Q: A leucine on one of the target's helices lies beside an exposed strand, with charged loops nearby. The target is a response regulator receiver from Cupriavidus, and the binder is a nanobody, numbered sequentially rather than by an antibody scheme.

Target: MSHRTQLHDLTVYILEHAGPIRTRQLRLLKAVTGMQVVGAGTDAEADLPVLEALRPDIVLVGLRTGQSLRHVRLLTVKLPESTLIVLSNSGSALMRKACLRAGGSYCFDKTLEVDKLRTALLEISGTAPRSSEP

Starting binder: QVQLVESGGGLVQAGGSLRLSCAASGSTFSDYHMGWYRQAPGKQRDFLAVILIDGSAFYADSVKGRFTISRDNAKNTAYLQMNSLKVEDTAVYYCAAQLSDRRRELYWGQGTQVTVSS

Predicted structure:
Amino acid sequence: MSHRTQLHDLTVYILEHAGPIRTRQLRLLKAVTGMQVVGAGTDAEADLPVLEALRPDIVLVGLRTGQSLRHVRLLTVKLPESTLIVLSNSGSALMRKACLRAGGSYCFDKTLEVDKLRTALLEISGTAPRSSEP
Amino acid sequence: QVQLVESGGGLVQAGGSLRLSCAASGSTFSDYHMGWYRQAPGKQRDFLAVILIDGSAFYADSVKGRFTISRDNAKNTAYLQMNSLKVEDTAVYYCAAQLSDRRRELYWGQGTQVTVSS
């Protein structure tokens, strides 16, 4: 057994109510080295106790059709050190600007911009600080 | 520096049950959130369940209703009770510990093999 397991992975929490989309997100994250999903749920408020306890590095915030940005603002306040990737049903410039203003670090259409999500995850994984120990 | 050792894996028939244990040493166990994960050959490690220091438990959808995570702070041990096992549950199972005060400090055990046969 190693004398200390160093944390090399970024931790990810997924919030997505739609099962098929959540399954796609899980599969996508499995393909990114350096990331570990530590939890999943459907609702930011319901999961706030575990989110605050685990303090994930990244939260995928899936928004329902017509859902306000209230949960993005909530997570910005409660998890100020987490990178919020907001996934909505709209890729409009207005939605993207609104998500970023609310505190999201990224904002993508959850079905039409899967490639952009993949690219962002790879960039975050490739630039994340890591402790290399012997 | 918490050290984790999983046990309780083995061969089990589909529909059967198995209880995994994760014994912790070298640190104050009650300060850690404890989690269970698994990794099948050629796949990345999947989250299954986490139990917080206050005893609250959270589960992946794929195992809700079939798996139960628990902890016994007096024995420095976390458990995963796995019921209604399926061939798809075949994997190496890992426990993990995350210090409740510290971000990114996640410690892993060495794993225990679970094989579910039809």
């Amino acid at each position: 057994m190693s004398h200390r397991t160093q944390l090399h992975d970024l931790t990810v929490y997924i919030l997505e109510h739609a099962g098929p989309i959540r399954t796609r997100q899980l599969r996508l994250l499995k393909a990114v080295t350096g990331m570990q999903v530590v939890g999943a749920g459907t609702d930011a408020e319901a999961d706030l106790p575990v989110l605050e306890a685990l303090r994930p590095d990244i939260v995928l915030v899936g928004l329902r059709t017509g859902q306000s940005l209230r949960h993005v603002r909530l997570l910005t306040v409660k998890l100020p050190e987490s990178t919020l990737i907001v996934l909505s049903n709209s890729g409009s410039a207005l939605m993207r600007k609104a998500c970023l203003r609310a505190g999201g670090s990224y904002c993508f259409d959850k079905t039409l911009e899967v490639d952009k999500l993949r690219t962002a995850l790879l960039e975050i994984s490739g630039t994340a600080p890591r402790s290399s120990e012997p | 520096q918490v050290q984790l050792v999983e046990s309780g894996g083995g061969l089990v028939q589909a529909g059967g049950s198995l209880r995994l244990s994760c014994a912790a040493s070298g640190s104050t166990f009650s300060d850690y959130h404890m989690g269970w994960y698994r990794q099948a050959p050629g796949k990345q490690r999947d989250f299954l369940a986490v139990i917080l220091i206050d005893g609250s438990a959270f589960y992946a959808d794929s195992v809700k209703g079939r798996f139960t995570i628990s902890r016994d702070n007096a024995k420095n041990t976390a458990y995963l009770q796995m019921n209604s096992l399926k061939v798809e549950d075949t994997a190496v199972y890992y426990c993990a510990a995350q210090l409740s005060d510290r971000r990114r400090e996640l410690y892993w055990g060495q794993g225990t093999q679970v094989t579910v046969s039809s």

How do they meet?

A: That leucine, target Leu54, and its helix neighbours Val50 and Ala53 face the binder's CDR loops. The binder's framework covers the target strand around Gln36, and its Arg104 pairs with target Asp57. All structures and binding effects here are model predictions, so experiments might show otherwise.

Q: Each trial changes the best binder so far, the parent sequence. Judge the variant with H33R and Y107L: does binding drop?

A: Yes, predicted binding drops sharply. Binder His33, in CDR1, lies against target Ala53 and Leu54 and hydrogen-bonds to the Ala53 backbone, while Tyr107 has no lasting contact. The variant cannot be placed reliably. A long, charged arginine may suit that nonpolar patch poorly, but this trial cannot separate the changes.

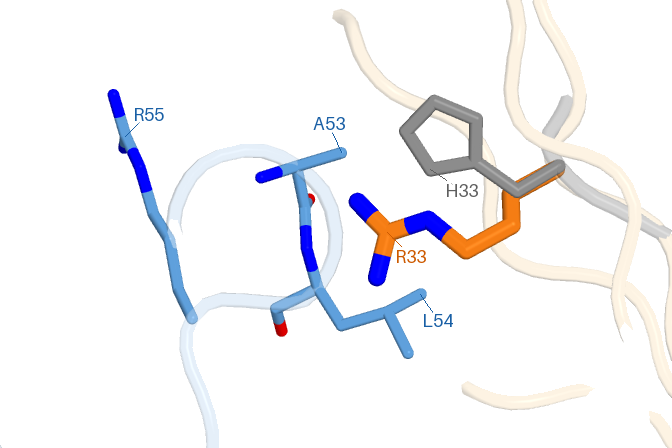
H33R overlaid on the parent pose near target Ala53, Leu54 and Arg55, with the old side chain gray, the new one orange and target residues blue. The close-ups each come from a single predicted structure, whose polar contacts are dashed; only those that persist from model to model count as bonds in the text.

Q: I wonder how E105K affects recognition of the target.

A: Predicted recognition suffers. The change reverses a charge in CDR3, but neither glutamate nor lysine holds on to the target, so contacts do not explain the loss.

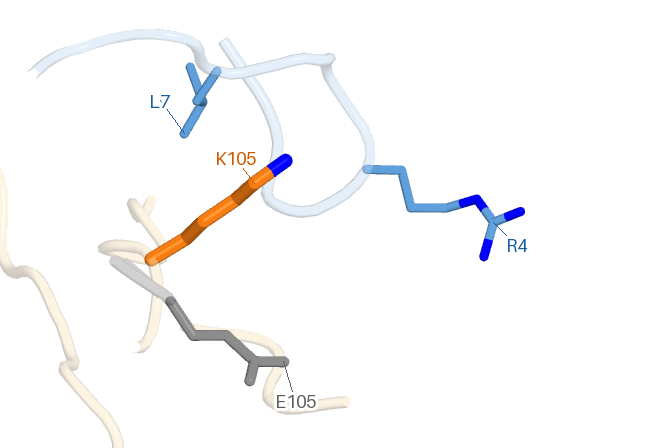
E105K with target Arg4 and Leu7.

Q: After Y107L alone, how well does the binder bind?

A: Less well than before, the model predicts. Neither side chain at this CDR3 position engages the target steadily, leaving the cause unclear. The loss is smaller than with the pair, which suggests H33R does harm of its own.

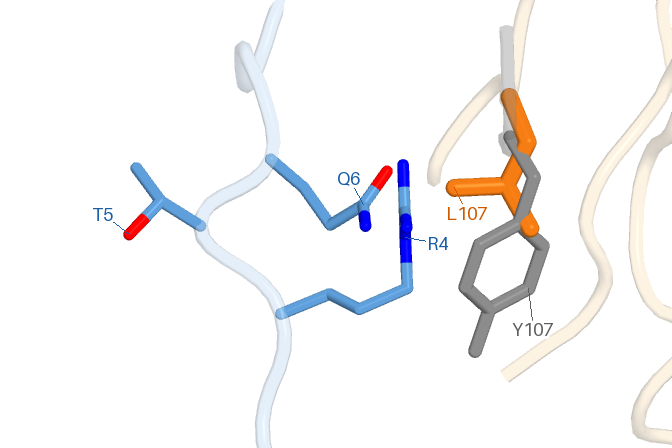
Y107L with target Arg4, Thr5 and Gln6.

Q: Classify binding after S100Q as increased, decreased or unchanged.

A: Increased, by prediction, and this becomes the parent sequence. Neither serine nor glutamine makes a lasting contact from this CDR3 position. Elsewhere, binder Glu105 settles against target Ser132, binder Arg103 nears the similarly charged target Arg55, and binder His33 loses its hydrogen bond. These mixed shifts do not account for the gain, which may come indirectly through loop shape.

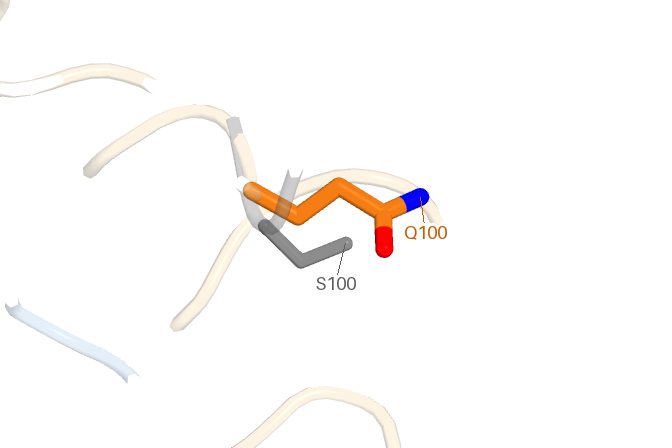
S100Q, with no target residue close enough to draw.

Q: What do L52I and F58N together do to affinity?

A: They raise predicted affinity, and both are carried forward. In CDR2, Ile52 keeps the leucine's contacts with target Val50 and Ala53 and adds Leu54. Asn58 rests against target Val50, as the phenylalanine does, but its amide also hydrogen-bonds to target Tyr13 and the Ala40 backbone.

Binder His33 regains its hydrogen bond, binder Phe47 reaches target Val37, and binder Val50 meets target Leu54, though binder Arg104 sits less snugly against target Asp57. Closer nonpolar fit and new polar bonds could both help, so neither change gets sole credit.

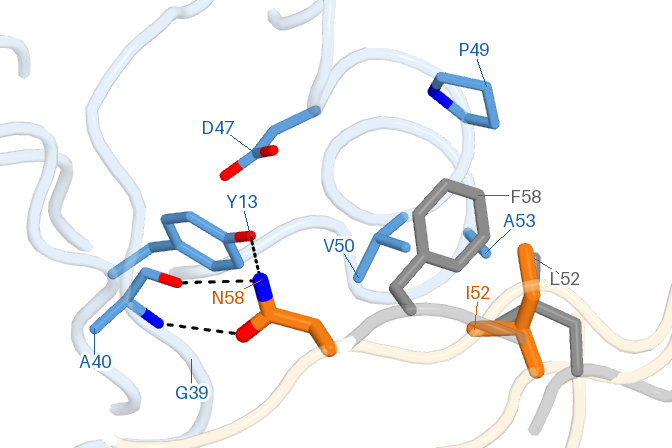
L52I and F58N with target Tyr13, Ala40, Val50 and Ala53.

Q: Give a verdict on H33F: tighter, looser or the same?

A: Much looser in the prediction, with no dependable binding arrangement. Phenylalanine is larger than histidine and cannot hydrogen-bond to the target's Ala53 backbone. Since the S100Q variant improves without that bond, fit against the helix probably matters too.

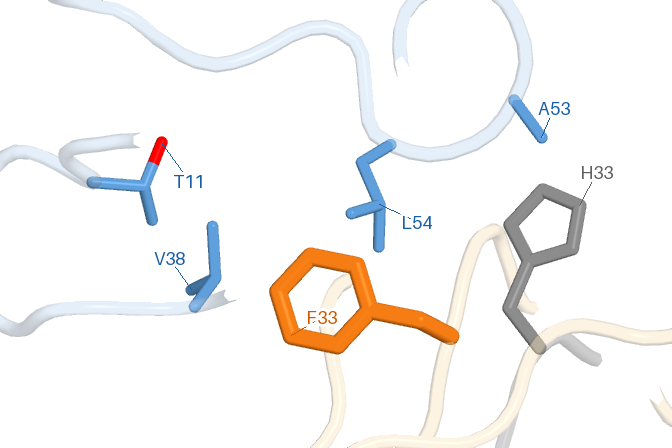
H33F with target Thr11, Val38, Ala53 and Leu54.

Q: Judge I52F with Q98W: does binding drop?

A: Yes, predicted binding falls steeply, and the model finds no convincing complex. In the parent sequence, Ile52 fits against the target helix, and Gln98 in CDR3 touches target Leu54 and hydrogen-bonds to its backbone. Large rings may crowd this surface, though either change could be responsible.

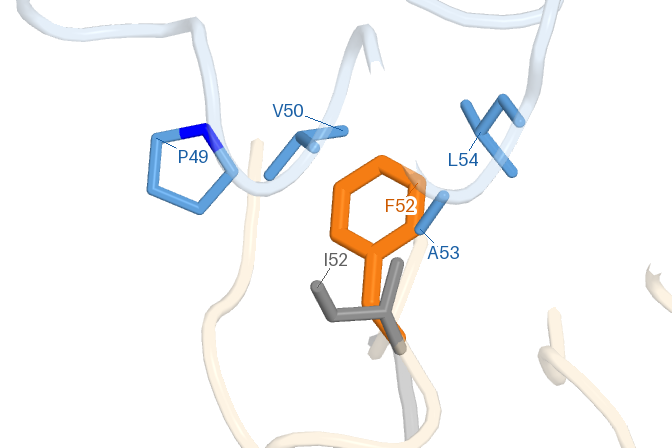
I52F overlaid on the parent pose beside target Pro49, Val50, Ala53 and Leu54.

Q: And how does R104K affect recognition?

A: Predicted recognition looks essentially the same, so the parent sequence stays. Binder Arg104 forms a salt bridge with target Asp57, lies along His8, Asp9 and Leu10, and hydrogen-bonds to the Pro129 backbone. Lysine keeps only the Asp57 pairing, and binder Asp101 loses a backbone hydrogen bond to target Arg55. The salt bridge therefore seems to be what counts here.

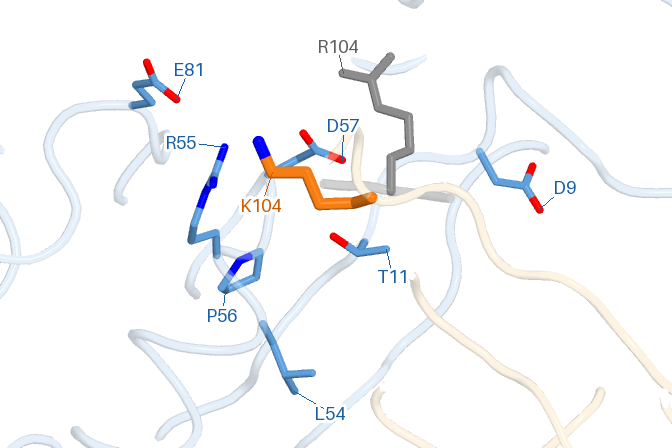
R104K with target Asp9, Arg55 and Asp57.

Q: After R102P, how well does it bind?

A: Far less well, according to the model, which cannot settle on a placement. Binder Arg102 only grazes target Arg55, so lost contact explains little. Proline restricts the backbone and may bend CDR3 out of a useful shape.

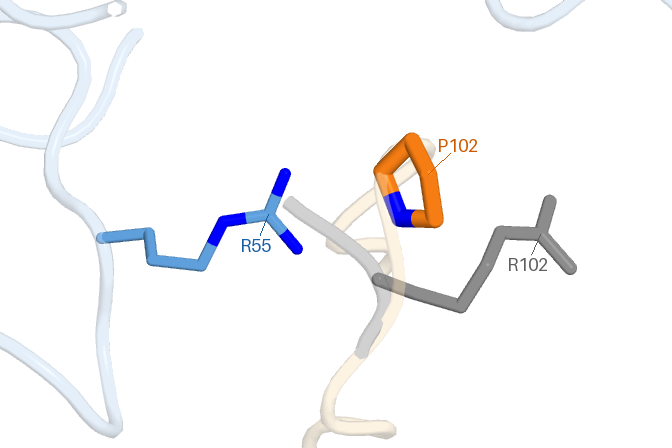
R102P overlaid on the parent pose near target Arg55.

Q: Is binding increased, decreased or unchanged with A57T?

A: Predicted binding is increased, and Thr57 joins the parent sequence. This CDR2 threonine just brushes target Val50, where alanine makes no stable contact. Binder Arg103 also gains a salt bridge with target Glu133, while losing close contact with Asp57 and hydrogen bonds to the Arg55 and Glu81 backbones. The new touch is so light that the benefit may be indirect.

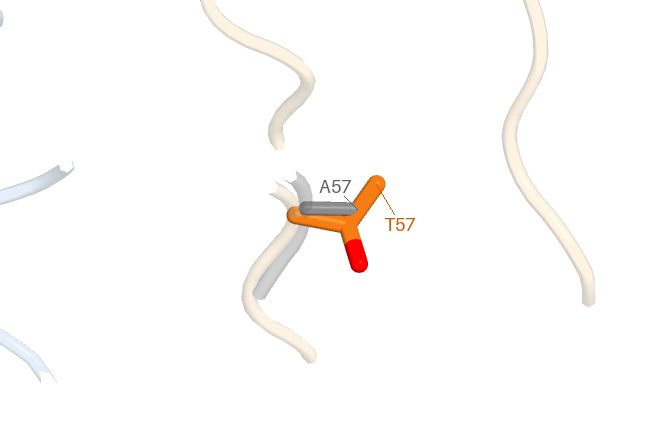
A57T, with no target residue near enough to be drawn.

Q: What does R103W do to affinity?

A: It greatly lowers predicted affinity. Binder Arg103 lies against target Arg55 and Glu81 and forms salt bridges with Asp57 and Glu133. Tryptophan keeps none of this, and the binder shifts. Its Leu106 gains target Gln36, but its Ile52, Gln98 and Arg104 lose contact with target Pro49, Leu54 and Asp9, respectively. This mostly acidic patch appears to want a positive charge, despite the nearby Arg55.

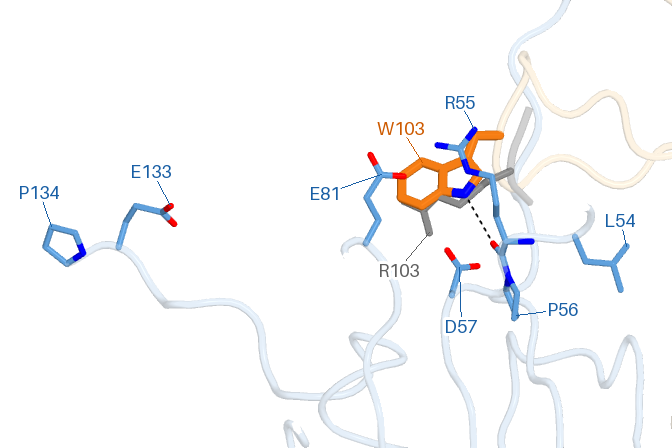
R103W with target Arg55, Asp57, Glu81 and Glu133.

Q: Tighter, looser or the same with R104H and L106Q?

A: Looser, as modelled. Binder His104 offers target Asp57 a hydrogen bond in place of the salt bridge and gives up arginine's other contacts. Gln106, like the leucine, only skims target Thr11 and Val38, now also Gln6 and Gln36.

Binder Arg103 trades its bridge to target Glu133 for a hydrogen bond to the Arg55 backbone, and binder Gln98 loses its close fit with target Leu54. Histidine is mostly neutral, so lost charge is a plausible cause, but L106Q may contribute.

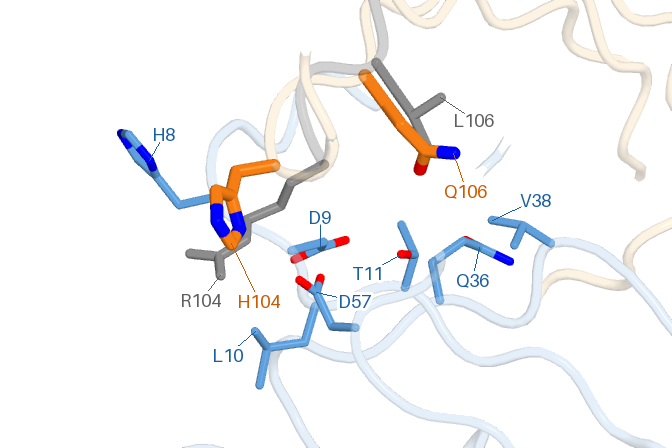
R104H and L106Q with target Asp9, Thr11, Gln36, Val38 and Asp57.

Q: Judge T57A with E105D: does binding drop?

A: Yes, it is predicted to drop. Binder Ala57 gives up the light touch on target Val50, and binder Ile52 loses target Pro49. Binder Asp105 does rest against target Ser132 and hydrogen-bond to it, where the parent's glutamate has no firm contact. Undoing the helpful A57T could explain the loss, though the aspartate's own effect is unknown.

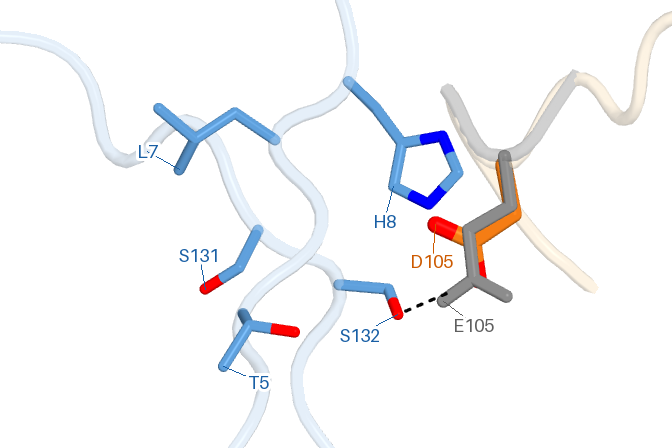
E105D with target His8, Ser131 and Ser132.

Q: I wonder what V50I in the binder does to recognition.

A: Recognition suffers in the model. Isoleucine still touches target Leu54, as valine does, but binder Ile52 loses target Pro49 and Leu54, and binder Arg103 loses its bridge to target Glu133. Even one extra carbon seems to disturb the neighbouring fit in CDR2.

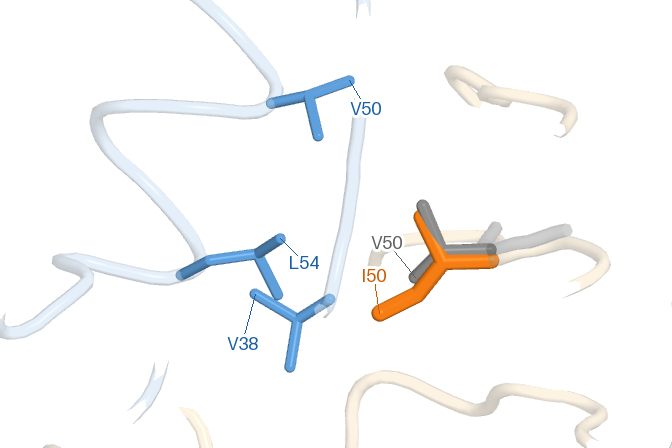
Binder V50I with target Val38, Val50 and Leu54.

Q: After I52F and Y59F, how well does it bind?

A: Much less well, by prediction, with no trustworthy placement. In the parent sequence, Ile52 spans target Pro49, Val50, Ala53 and Leu54, while Tyr59 hardly reaches target Ala40. Both I52F variants fare badly, which points to the ring crowding the helix, although I52F never appears alone.

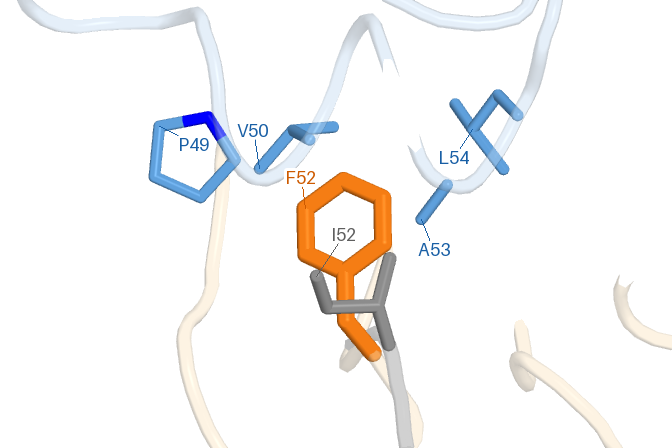
I52F laid over the parent pose, with target Pro49, Val50, Ala53 and Leu54.

Q: Classify the effect of H33Y with S56L on binding.

A: Predicted binding is greatly decreased. Binder Tyr33 still touches target Ala53 but loses the hydrogen bond and the Leu54 contact. Binder Leu56 presses against target Pro49 and Val50, which serine only brushes. However, binder Ile52 loses both of those, and binder Asn58 loses target Val50. The added bulk may displace existing contacts, with either change to blame.

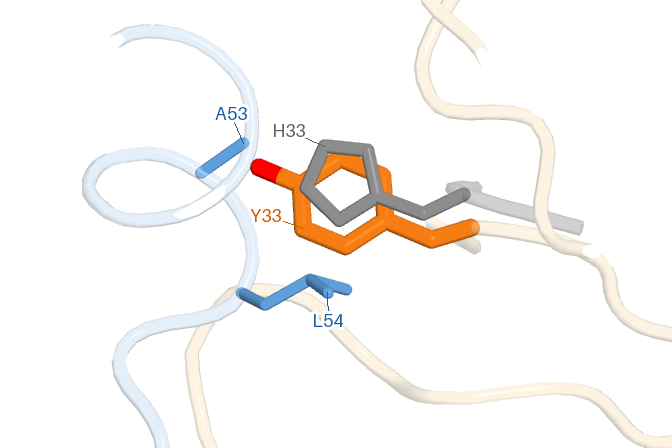
H33Y with target Ala53 and Leu54.

Q: What do S56F and L106T do to affinity?

A: They lower predicted affinity sharply, leaving the complex uncertain. Binder Ser56 sits lightly by target Pro49 and Val50, and binder Leu106 by target Thr11 and Val38. Crowding at position 56 would fit the S56L result, but neither change is isolated.

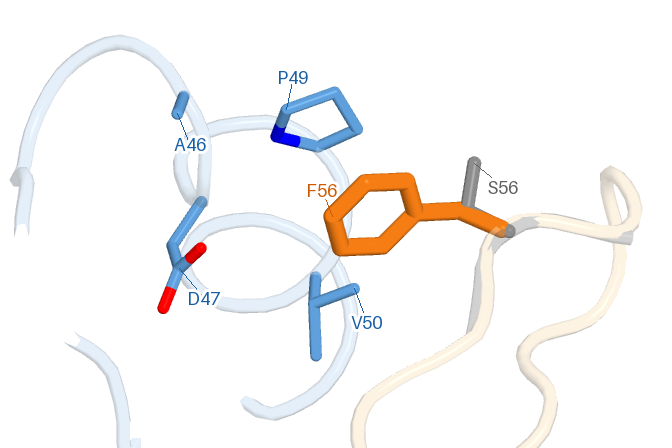
S56F overlaid on the parent pose near target Asp47, Pro49 and Val50.

Q: What is the verdict on Y107V?

A: About the same predicted binding, so the parent sequence stays. Neither residue contacts the target consistently, although binder Asn58 loses its touch on target Val50 and binder Arg103 its bridge to target Glu133. Contacts do not explain why valine is tolerated here while leucine hurts the starting binder.

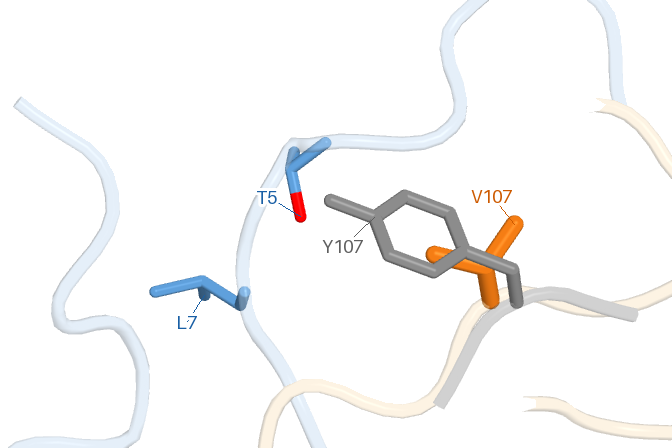
Y107V with target Thr5 and Leu7.

Q: Which design is best overall?

A: The one carrying L52I, A57T, F58N and S100Q. It is predicted to bind far better than the starting binder, with a confidently modelled interface.

Its sequence is: QVQLVESGGGLVQAGGSLRLSCAASGSTFSDYHMGWYRQAPGKQRDFLAVIIIDGSTNYADSVKGRFTISRDNAKNTAYLQMNSLKVEDTAVYYCAAQLQDRRRELYWGQGTQVTVSS

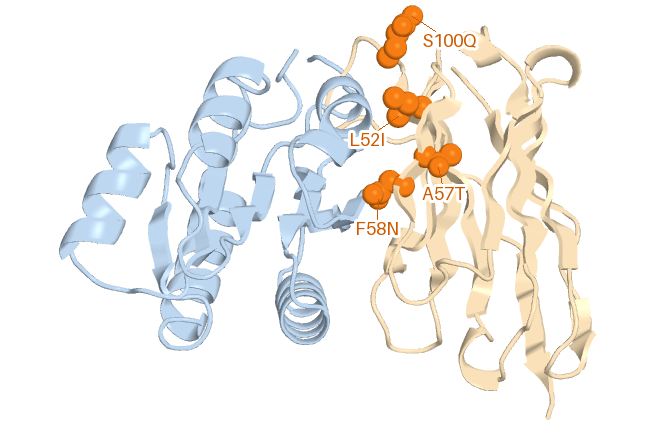
The whole final complex, with the target pale blue, the binder pale orange and side chains that differ from the start as orange spheres.

Q: What does this target want from a binder?

A: The predictions favor a close, uncrowded fit over the target helix from Pro49 to Leu54, supplied by binder His33, Val50, Ile52 and Gln98. Beside it, they favor a small polar side chain, binder Asn58, bonding to target Tyr13 and Ala40. Binder Thr57 and Gln100 help for less clear reasons.

The acidic patch around target Asp57 favors positive charge, with arginine at binder position 103 and arginine or lysine at 104. The binder's framework adds support that no trial probes: Tyr37, Arg45, Phe47 and Trp108 cover the target strand, and Asp46 and Asp61 pair with target Lys30 and Arg22.

The predictions argue against larger side chains at binder positions 33 and 50, and probably at 52 and 56, where the evidence comes from paired changes. They also disfavor proline at 102, lysine at 105, and giving up the positive charge at 103 or, less certainly, 104.